Side-chain edits to a minibinder against the ribonuclease P protein component

The target was the protein component of ribonuclease P from Gammaproteobacteria, part of the enzyme that trims precursor tRNAs. Its binding site combined a helix, the exposed face of a sheet and a lysine-rich loop. All structures and binding outcomes described here were predicted from modeled complexes, and none was measured.

Target sequence: MTTEGFAKTSRLLNAKDYKQVFDNARLKVSTPELLFLAHPNQSDHARLGLVIAKKHVKLAVGRNRIKRVVRDSFRHHQSELAGLDIVVLARKGLATLDKQQLHHSCRQMWQQLQKRVEKQQRQAAQQRREANSCDQS

Starting sequence of the 91-residue binder: GDDDDDDDDDEPLSESERRLLRFIKREMRKIFDAMESAGDDDEIERIYRALRRVMKKIEKYVENEEASEEVEIYKLFLEEMLDEYEERLAS

A model of the two together, with the target as the first chain:
């Protein structure tokens, strides 16, 4: 039961998974070259989907290299992203980023997603404390 | 009151963009459903044509309007889906 690698349980695998994110995502962060879209899932681990069209990165070796960098970055932050289904979409200009630039962009984006999730969690915890103090006591 | 993380939603969507998104979401639901069950060449071609129809609508919109990130997200996804379905139809 280890999920440290990029296992199938860490991937958005099918059309249904993508539909859930697209229909419900309210967590959006971006750079000029990347768009990150996220939606809470029903599990306690994070999943990742990658959308990289040939129009934006023409060669397959380039797309695979980018996927490897993004997946590695995701794995490093996966515990902090727990409970999110995340879609990363390539925008114009992504092919011009080198490996270090891409890692930097991903790190910033994971941090921004975490901030928005923490805000949601604080709001939910506040509501729960208010409900508990009224009902339980 | 101010929000800590809400500095990019100062422009509500125009009526034309709301209509576009409603169209996109309705068509994409049909497309996603078809993708889950698609097995034969006729269904794959039908999905491809549906993807193209949605993409053409987005492309026409962006000729004259600046698209929100929500529309752009669908556009980026559709570009890859079209790549995939073109390959399937070519094989």
């Amino acid at each position: 039961m280890t999920t440290e690698g990029f296992a199938k349980t860490s991937r958005l695998l099918n059309a249904k998974d993508y539909k859930q994110v697209f229909d419900n995502a309210r967590l959006k962060v971006s750079t000029p070259e990347l768009l990150f879209l996220a939606h809470p899932n029903q599990s306690d681990h994070a999943r990742l989907g990658l959308v990289i069209a040939k129009k934006h990165v023409k060669l397959a070796v380039g797309r695979n290299r980018i996927k490897r960098v993004v997946r590695d970055s995701f794995r490093h932050h996966q515990s902090e992203l727990a409970g999110l289904d995340i879609v990363v979409l390539a925008r114009k200009g992504l092919a011009t980023l080198d490996k270090q630039q891409l890692h930097h962009s991903c790190r910033q984006m994971w941090q921004q997603l975490q901030k928005r999730v923490e805000k949601q969690q604080r709001q939910a915890a506040q509501q729960r404390r208010e409900a508990n103090s009224c009902d339980q006591s | 009151g101010d929000d800590d993380d809400d500095d990019d939603d100062d422009e509500p969507l125009s009526e034309s963009e709301r209509r576009l998104l409603r169209f996109i979401k309705r068509e994409m639901r049909k497309i996603f459903d078809a993708m889950e069950s698609a097995g034969d060449d006729d269904e794959i071609e039908r999905i491809y044509r549906a993807l193209r129809r949605v993409m053409k609508k987005i492309e026409k919109y962006v000729e004259n309007e600046e698209a929100s990130e929500e529309v752009e997200i669908y556009k980026l996804f559709l570009e890859e889906m079209l790549d995939e379905y073109e390959e399937r139809l070519a094989s």

Target residues Y18 and F22 on the helix and L35, L37, V51 and L89 on the strands formed a hydrophobic patch, bordered by basic K19, K28, K54, K55 and R91. Binder helix 3 laid I73, L76 and F77 on this patch, with acidic residues toward its rim, while binder helix 1 met target A15, Y18 and K19. Each variant was compared with the parent sequence, the best design up to that point, initially the starting one. All edits refer to the binder.

D4E+E69Y+E72Q+I73M was predicted to be strongly deleterious. Binder Q72 kept only a hydrogen bond where E72 had formed a salt bridge with target R91, and M73 retained target F22 and L37 but lost K28, L35 and L89. Y69 hydrogen-bonded to target K28 instead of S30, and E4 made no lasting contact. Lost charge pairing and packing may both have contributed.

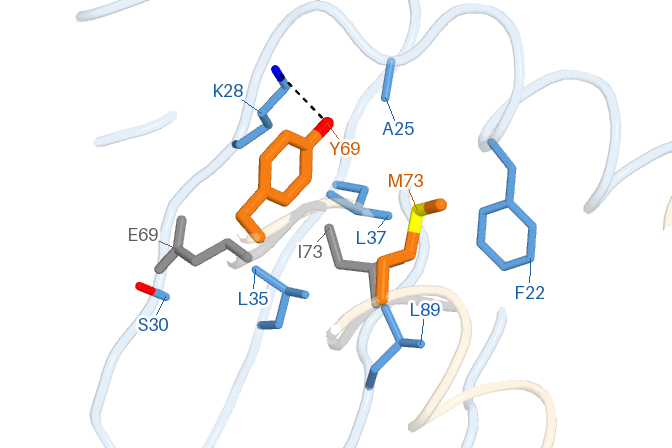
I73M and E69Y near target F22, K28, S30 and L37, with old side chains gray, new ones orange and target residues blue. These views use one predicted model apiece and draw its polar contacts as dashes; the text follows the consensus of the predictions, so the two can differ.

I73A scored above the parent sequence and replaced it. The isoleucine in helix 3 had touched target F22, K28, L35, L37 and L89, whereas alanine touched only L37, and binder E36 gained a hydrogen bond to the backbone of target A15. The smaller side chain may have let the helix settle more comfortably against the sheet, despite making fewer contacts itself.

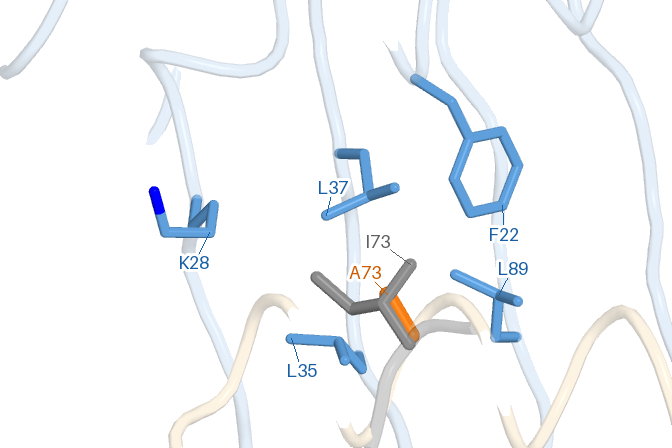
I73A beside target F22, K28, L35, L37 and L89.

D9E was predicted to be neutral and was not kept. Neither acid at this position in the binder's N-terminal loop engaged the target steadily, although binder E36 shifted its packing from target K16 to N14.

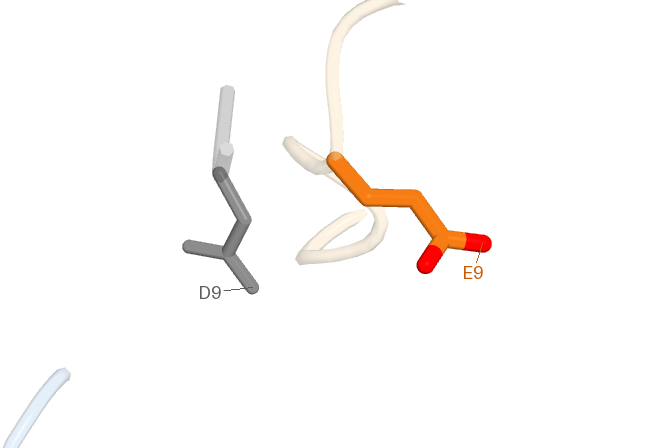
D9E, with the old binder laid onto the new pose and no target residue close enough to draw.

With R29T+E36K+A73S+F77Q, predicted binding was much weaker, and the modeled complex was too uncertain to assign contacts. In the parent sequence, F77 had rested on target Y18, F22 and V51, A73 on L37 and R29 on K19, while E36 hydrogen-bonded to the backbone of A15 and K16. Putting polar glutamine on the hydrophobic patch was a plausible cause, as was bringing lysine near target K16.

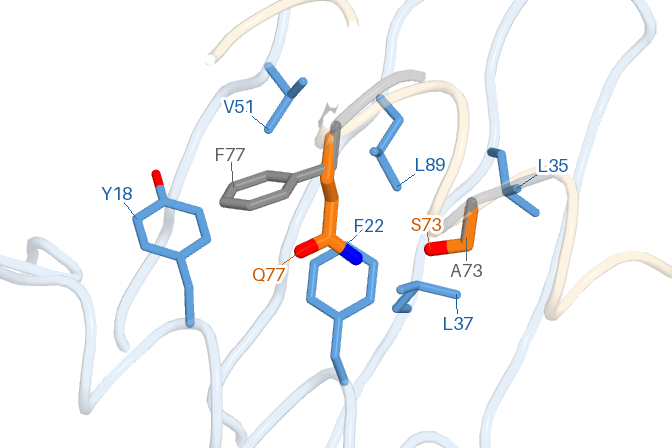
F77Q and A73S laid onto the earlier design's pose, near target Y18, F22, L37 and V51.

A73W scored far below the parent sequence. Tryptophan reached target K28 and L35 as well as L37, but binder L76 lost target A90, and E36 lost its hydrogen bond to target A15. The bulky ring probably propped the helix away from its preferred position.

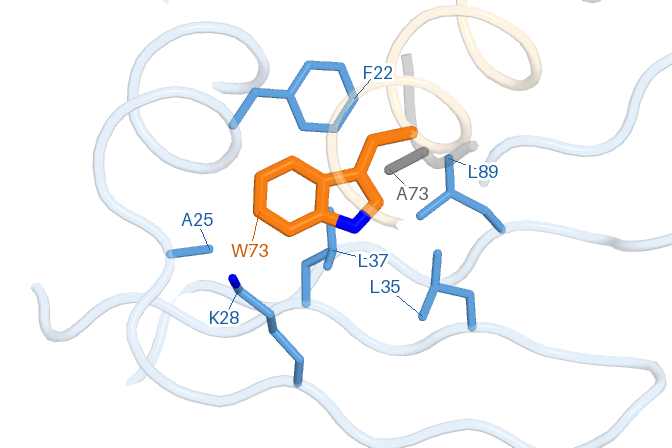
A73W among target F22, K28, L35 and L37.

F32I left predicted binding about the same and was not adopted. In helix 1, isoleucine kept target A15 and K19 and exchanged Y18 for K16. Binder K25 gained contacts with target K19 and D23, and M28 with K19, while M35 left target A15 and E36 lost its backbone hydrogen bonds. These gains and losses apparently balanced.

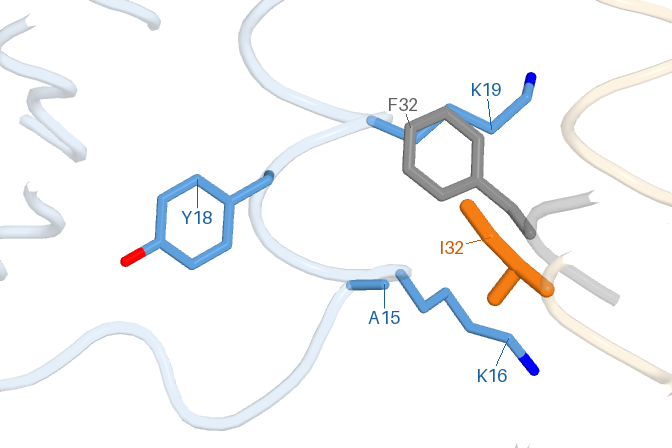
F32I beside target A15, K16, Y18 and K19.

L76F was strongly deleterious in the prediction, leaving no reliable binding geometry. The leucine in helix 3 had fitted among target H56, L89, A90 and R91. Phenylalanine is also hydrophobic, so its larger, rigid ring was the likely difficulty.

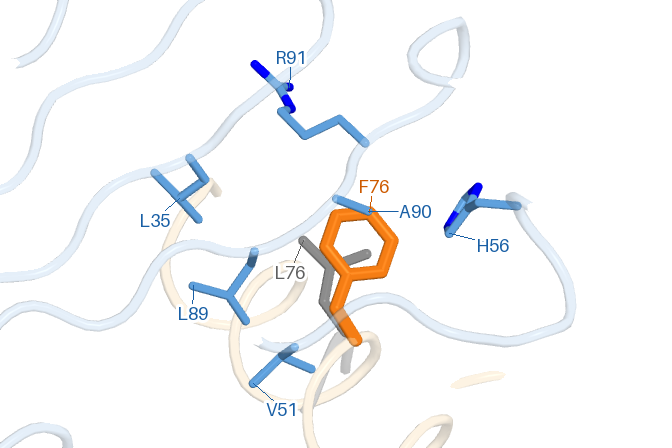
L76F near target H56, L89, A90 and R91.

D2E+F32I+E69Y+E70T was predicted to be beneficial and became the parent sequence, with I73A retained. Like the glutamate before it, binder Y69 hydrogen-bonded to target S30 and touched L35, but it also lay against K28 and S30. T70 grazed target F22 and K28, E2 made no steady contact, and helix 1 rearranged as it had with F32I alone. Because F32I had been neutral, the edits at 69 and 70 were the likelier contributors, though neither was isolated. E69Y had also appeared in an unfavorable combination, so it was no guarantee of improvement.

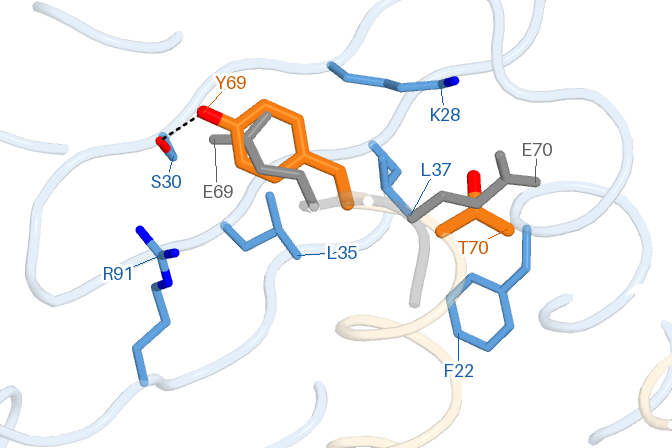
E69Y and E70T near target F22, K28, S30 and L35.

Predicted binding was weaker for D9E+T70L+E72W+Y74W. Binder W72 gave up the salt bridge to target R91 and the packing on L35, while W74 kept F22 and reached K19 but lost the hydrogen bond to D23. Y69 also moved from target S30 toward L37. L70 only brushed the target and E9 stayed free, so the missing polar interactions offered the simplest explanation.

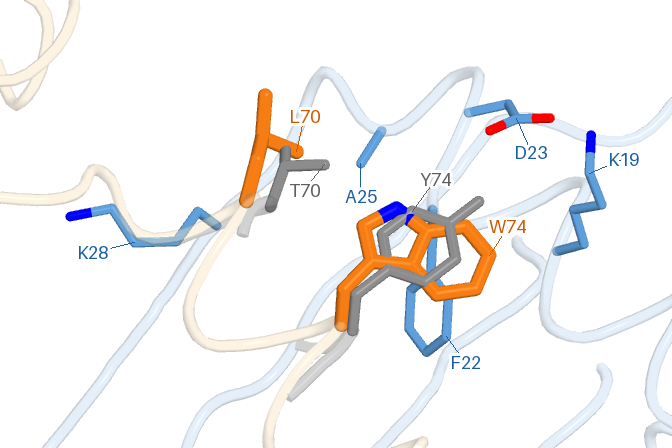
Y74W and T70L near target K19, F22, D23 and A25.

K25H+I32W+F77V+E79W fell far below the parent sequence. Binder V77 touched target F22 and V51 but lost A15 and Y18, which the phenylalanine had reached. W79 lay against target K55 and H56 without the former salt bridge and hydrogen bond. In helix 1, H25 lost the backbone hydrogen bond to target K19, and W32 lost K16. With packing and polar contacts disturbed together, no single edit could be blamed.

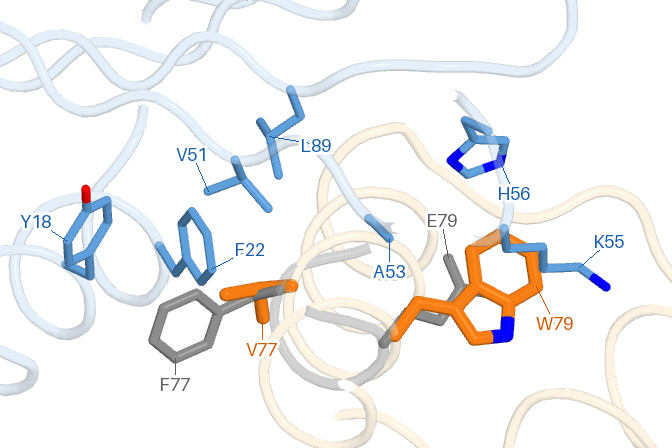
F77V and E79W near target Y18, F22, V51, K55 and H56.

For E36W+Y69I+E79K+D83N, predicted binding was far weaker, with no dependable placement of the binder. Isoleucine could not supply the hydrogen bond from Y69 to target S30, and K79 put a positive charge where glutamate had paired with target K55. D83N removed another negative charge beside target K54, whereas E36 had been only marginally involved. Repulsion from the basic loop may have contributed.

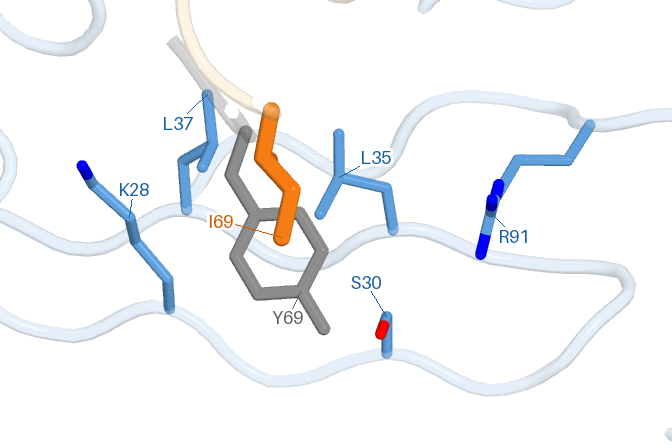
Y69I beside target K28, S30 and L35.

R29Y+Y69D+T70Y+D83E scored below the parent sequence. Binder D69 formed a salt bridge with target K28 but lost S30, and E72 slipped off L35. Y70 packed on target K28, E83 hydrogen-bonded to the backbone of both K54 and K55, and position 29 remained peripheral. The new contacts apparently did not compensate for losses that included the tyrosine at 69.

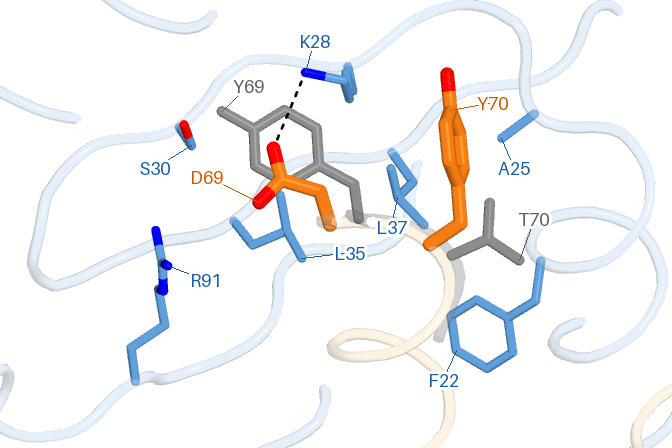
Y69D and T70Y near target F22, K28, S30 and L35.

A73V was predicted to be deleterious. Valine touched target F22, L37 and L89, just as alanine did in this parent sequence. However, binder Y69 left target S30 for L37 and the backbone of F36, and L76 gained L35. Even modest extra bulk seemed to shift the neighboring side chains, consistent with the results for isoleucine and tryptophan.

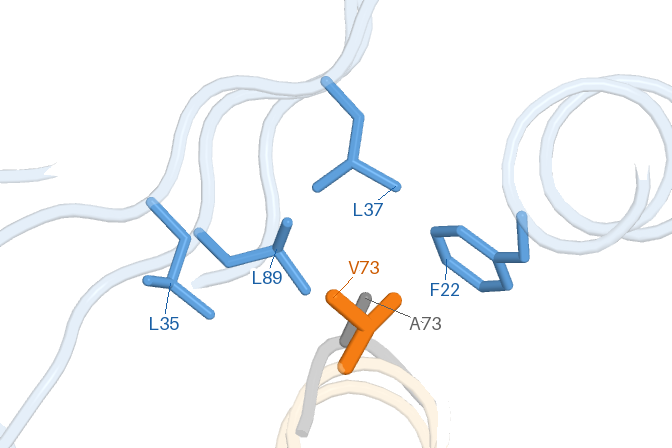
A73V against target F22, L35, L37 and L89.

D4I scored level with the parent sequence and was set aside. Isoleucine packed on target Q108 and M109, where aspartate had made no stable contact. This contact came from a probably flexible loop, which may explain why it brought no predicted gain.

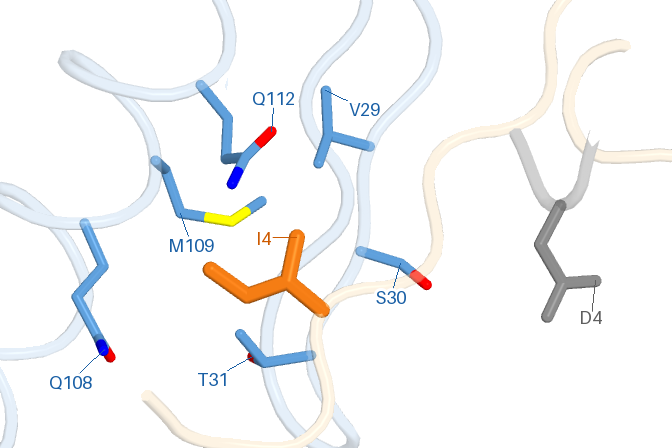
D4I near target Q108, M109 and Q112, with the old binder laid onto the new pose.

D3E was neutral in the prediction, and the parent sequence stood. The edit preserved the charge of a loop residue that had no steady target contact in either form.

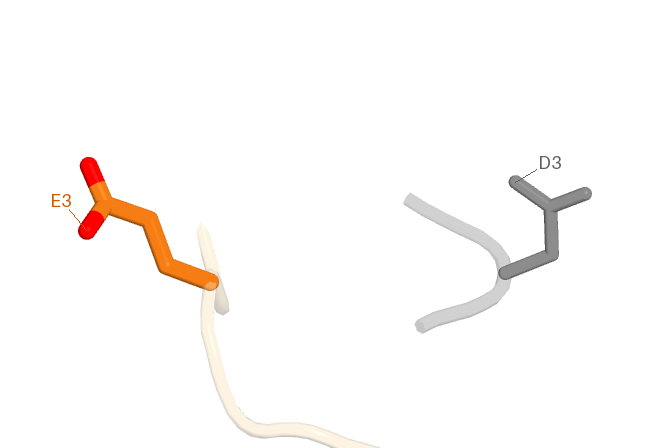
D3E, with the old binder laid onto the new pose and no target residue within drawing range.

D6S+A73S+E79H+E80L made little difference to predicted binding and was not carried forward. Binder S73 stayed small and kept target F22 and L89, though not L37, while S6 remained free. H79 packed on target K55 and H56 in place of the salt bridge and hydrogen bond. L80 kept target V51 and A53 but lost the hydrogen bond to the I52 backbone. Nonpolar packing and the loss of an unfavorable approach between binder K75 and target K55 may have offset these losses.

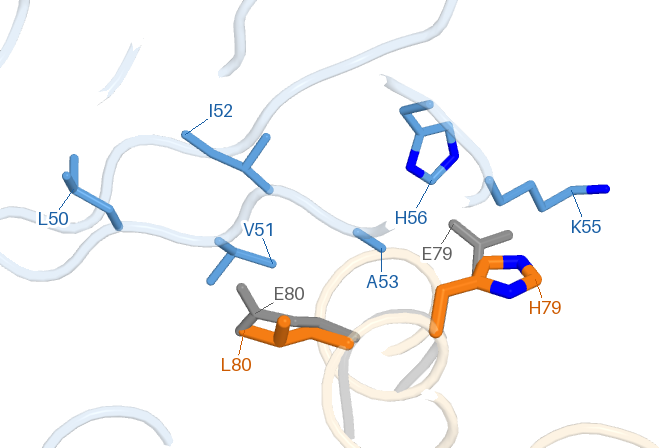
E80L and E79H near target V51, I52, A53, K55 and H56.

Predicted binding was essentially unchanged by G1S, which was not retained. Neither glycine nor serine at the binder's N terminus held a contact with the target.

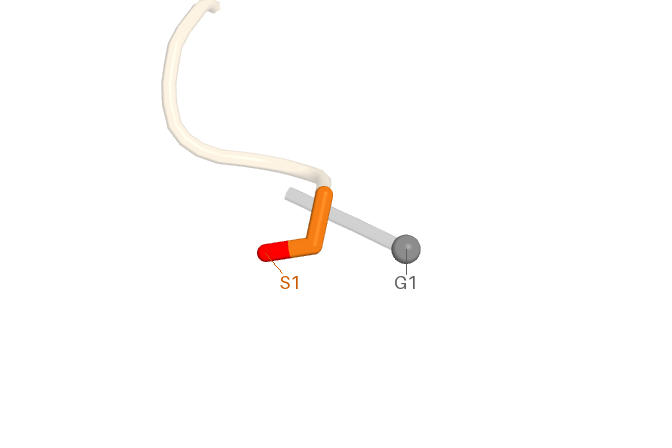
G1S, with no target residue near enough to draw.

The best design overall carried D2E+F32I+E69Y+E70T+I73A. It scored far above the starting design, and its interface was predicted with confidence.

Final sequence: GEDDDDDDDDEPLSESERRLLRFIKREMRKIIDAMESAGDDDEIERIYRALRRVMKKIEKYVENEEASYTVEAYKLFLEEMLDEYEERLAS

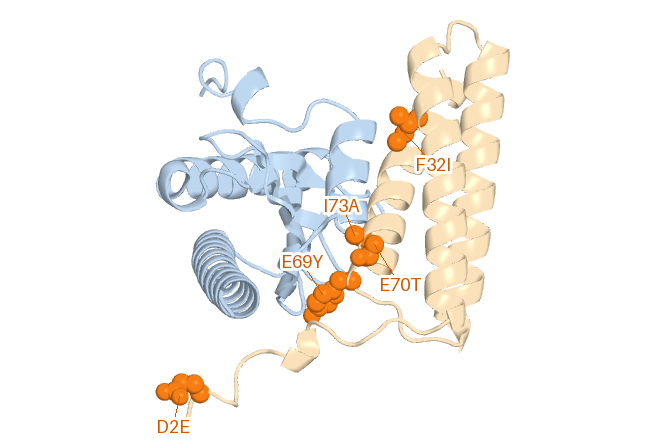
The whole final complex, with the target pale blue, the binder pale orange and side chains that differ from the start as orange spheres.

Against this target, the predictions favored a binder whose helix 3 fitted closely over the hydrophobic patch. Position 73 called for a small side chain, with alanine preferred to isoleucine, valine and tryptophan, and serine tolerated in one combination. Position 76 suited leucine rather than phenylalanine. Combined edits gave less direct support for phenylalanine at 77 against target Y18 and F22, tyrosine at 69 against K28 and S30, tyrosine at 74 reaching D23, and glutamate at 72 paired with R91.

The favored design also faced the target's basic loop with E79, E80, D83 and E87, although the acids at 79 and 80 could be replaced in one variant without predicted cost. Helix 1 accepted phenylalanine or isoleucine at 32, and single edits in the N-terminal loop had little effect. The predictions argued most clearly against added bulk at 73 and 76, and more tentatively against a smaller or polar residue at 77, loss of the acid at 72, or added positive charge beside target K55.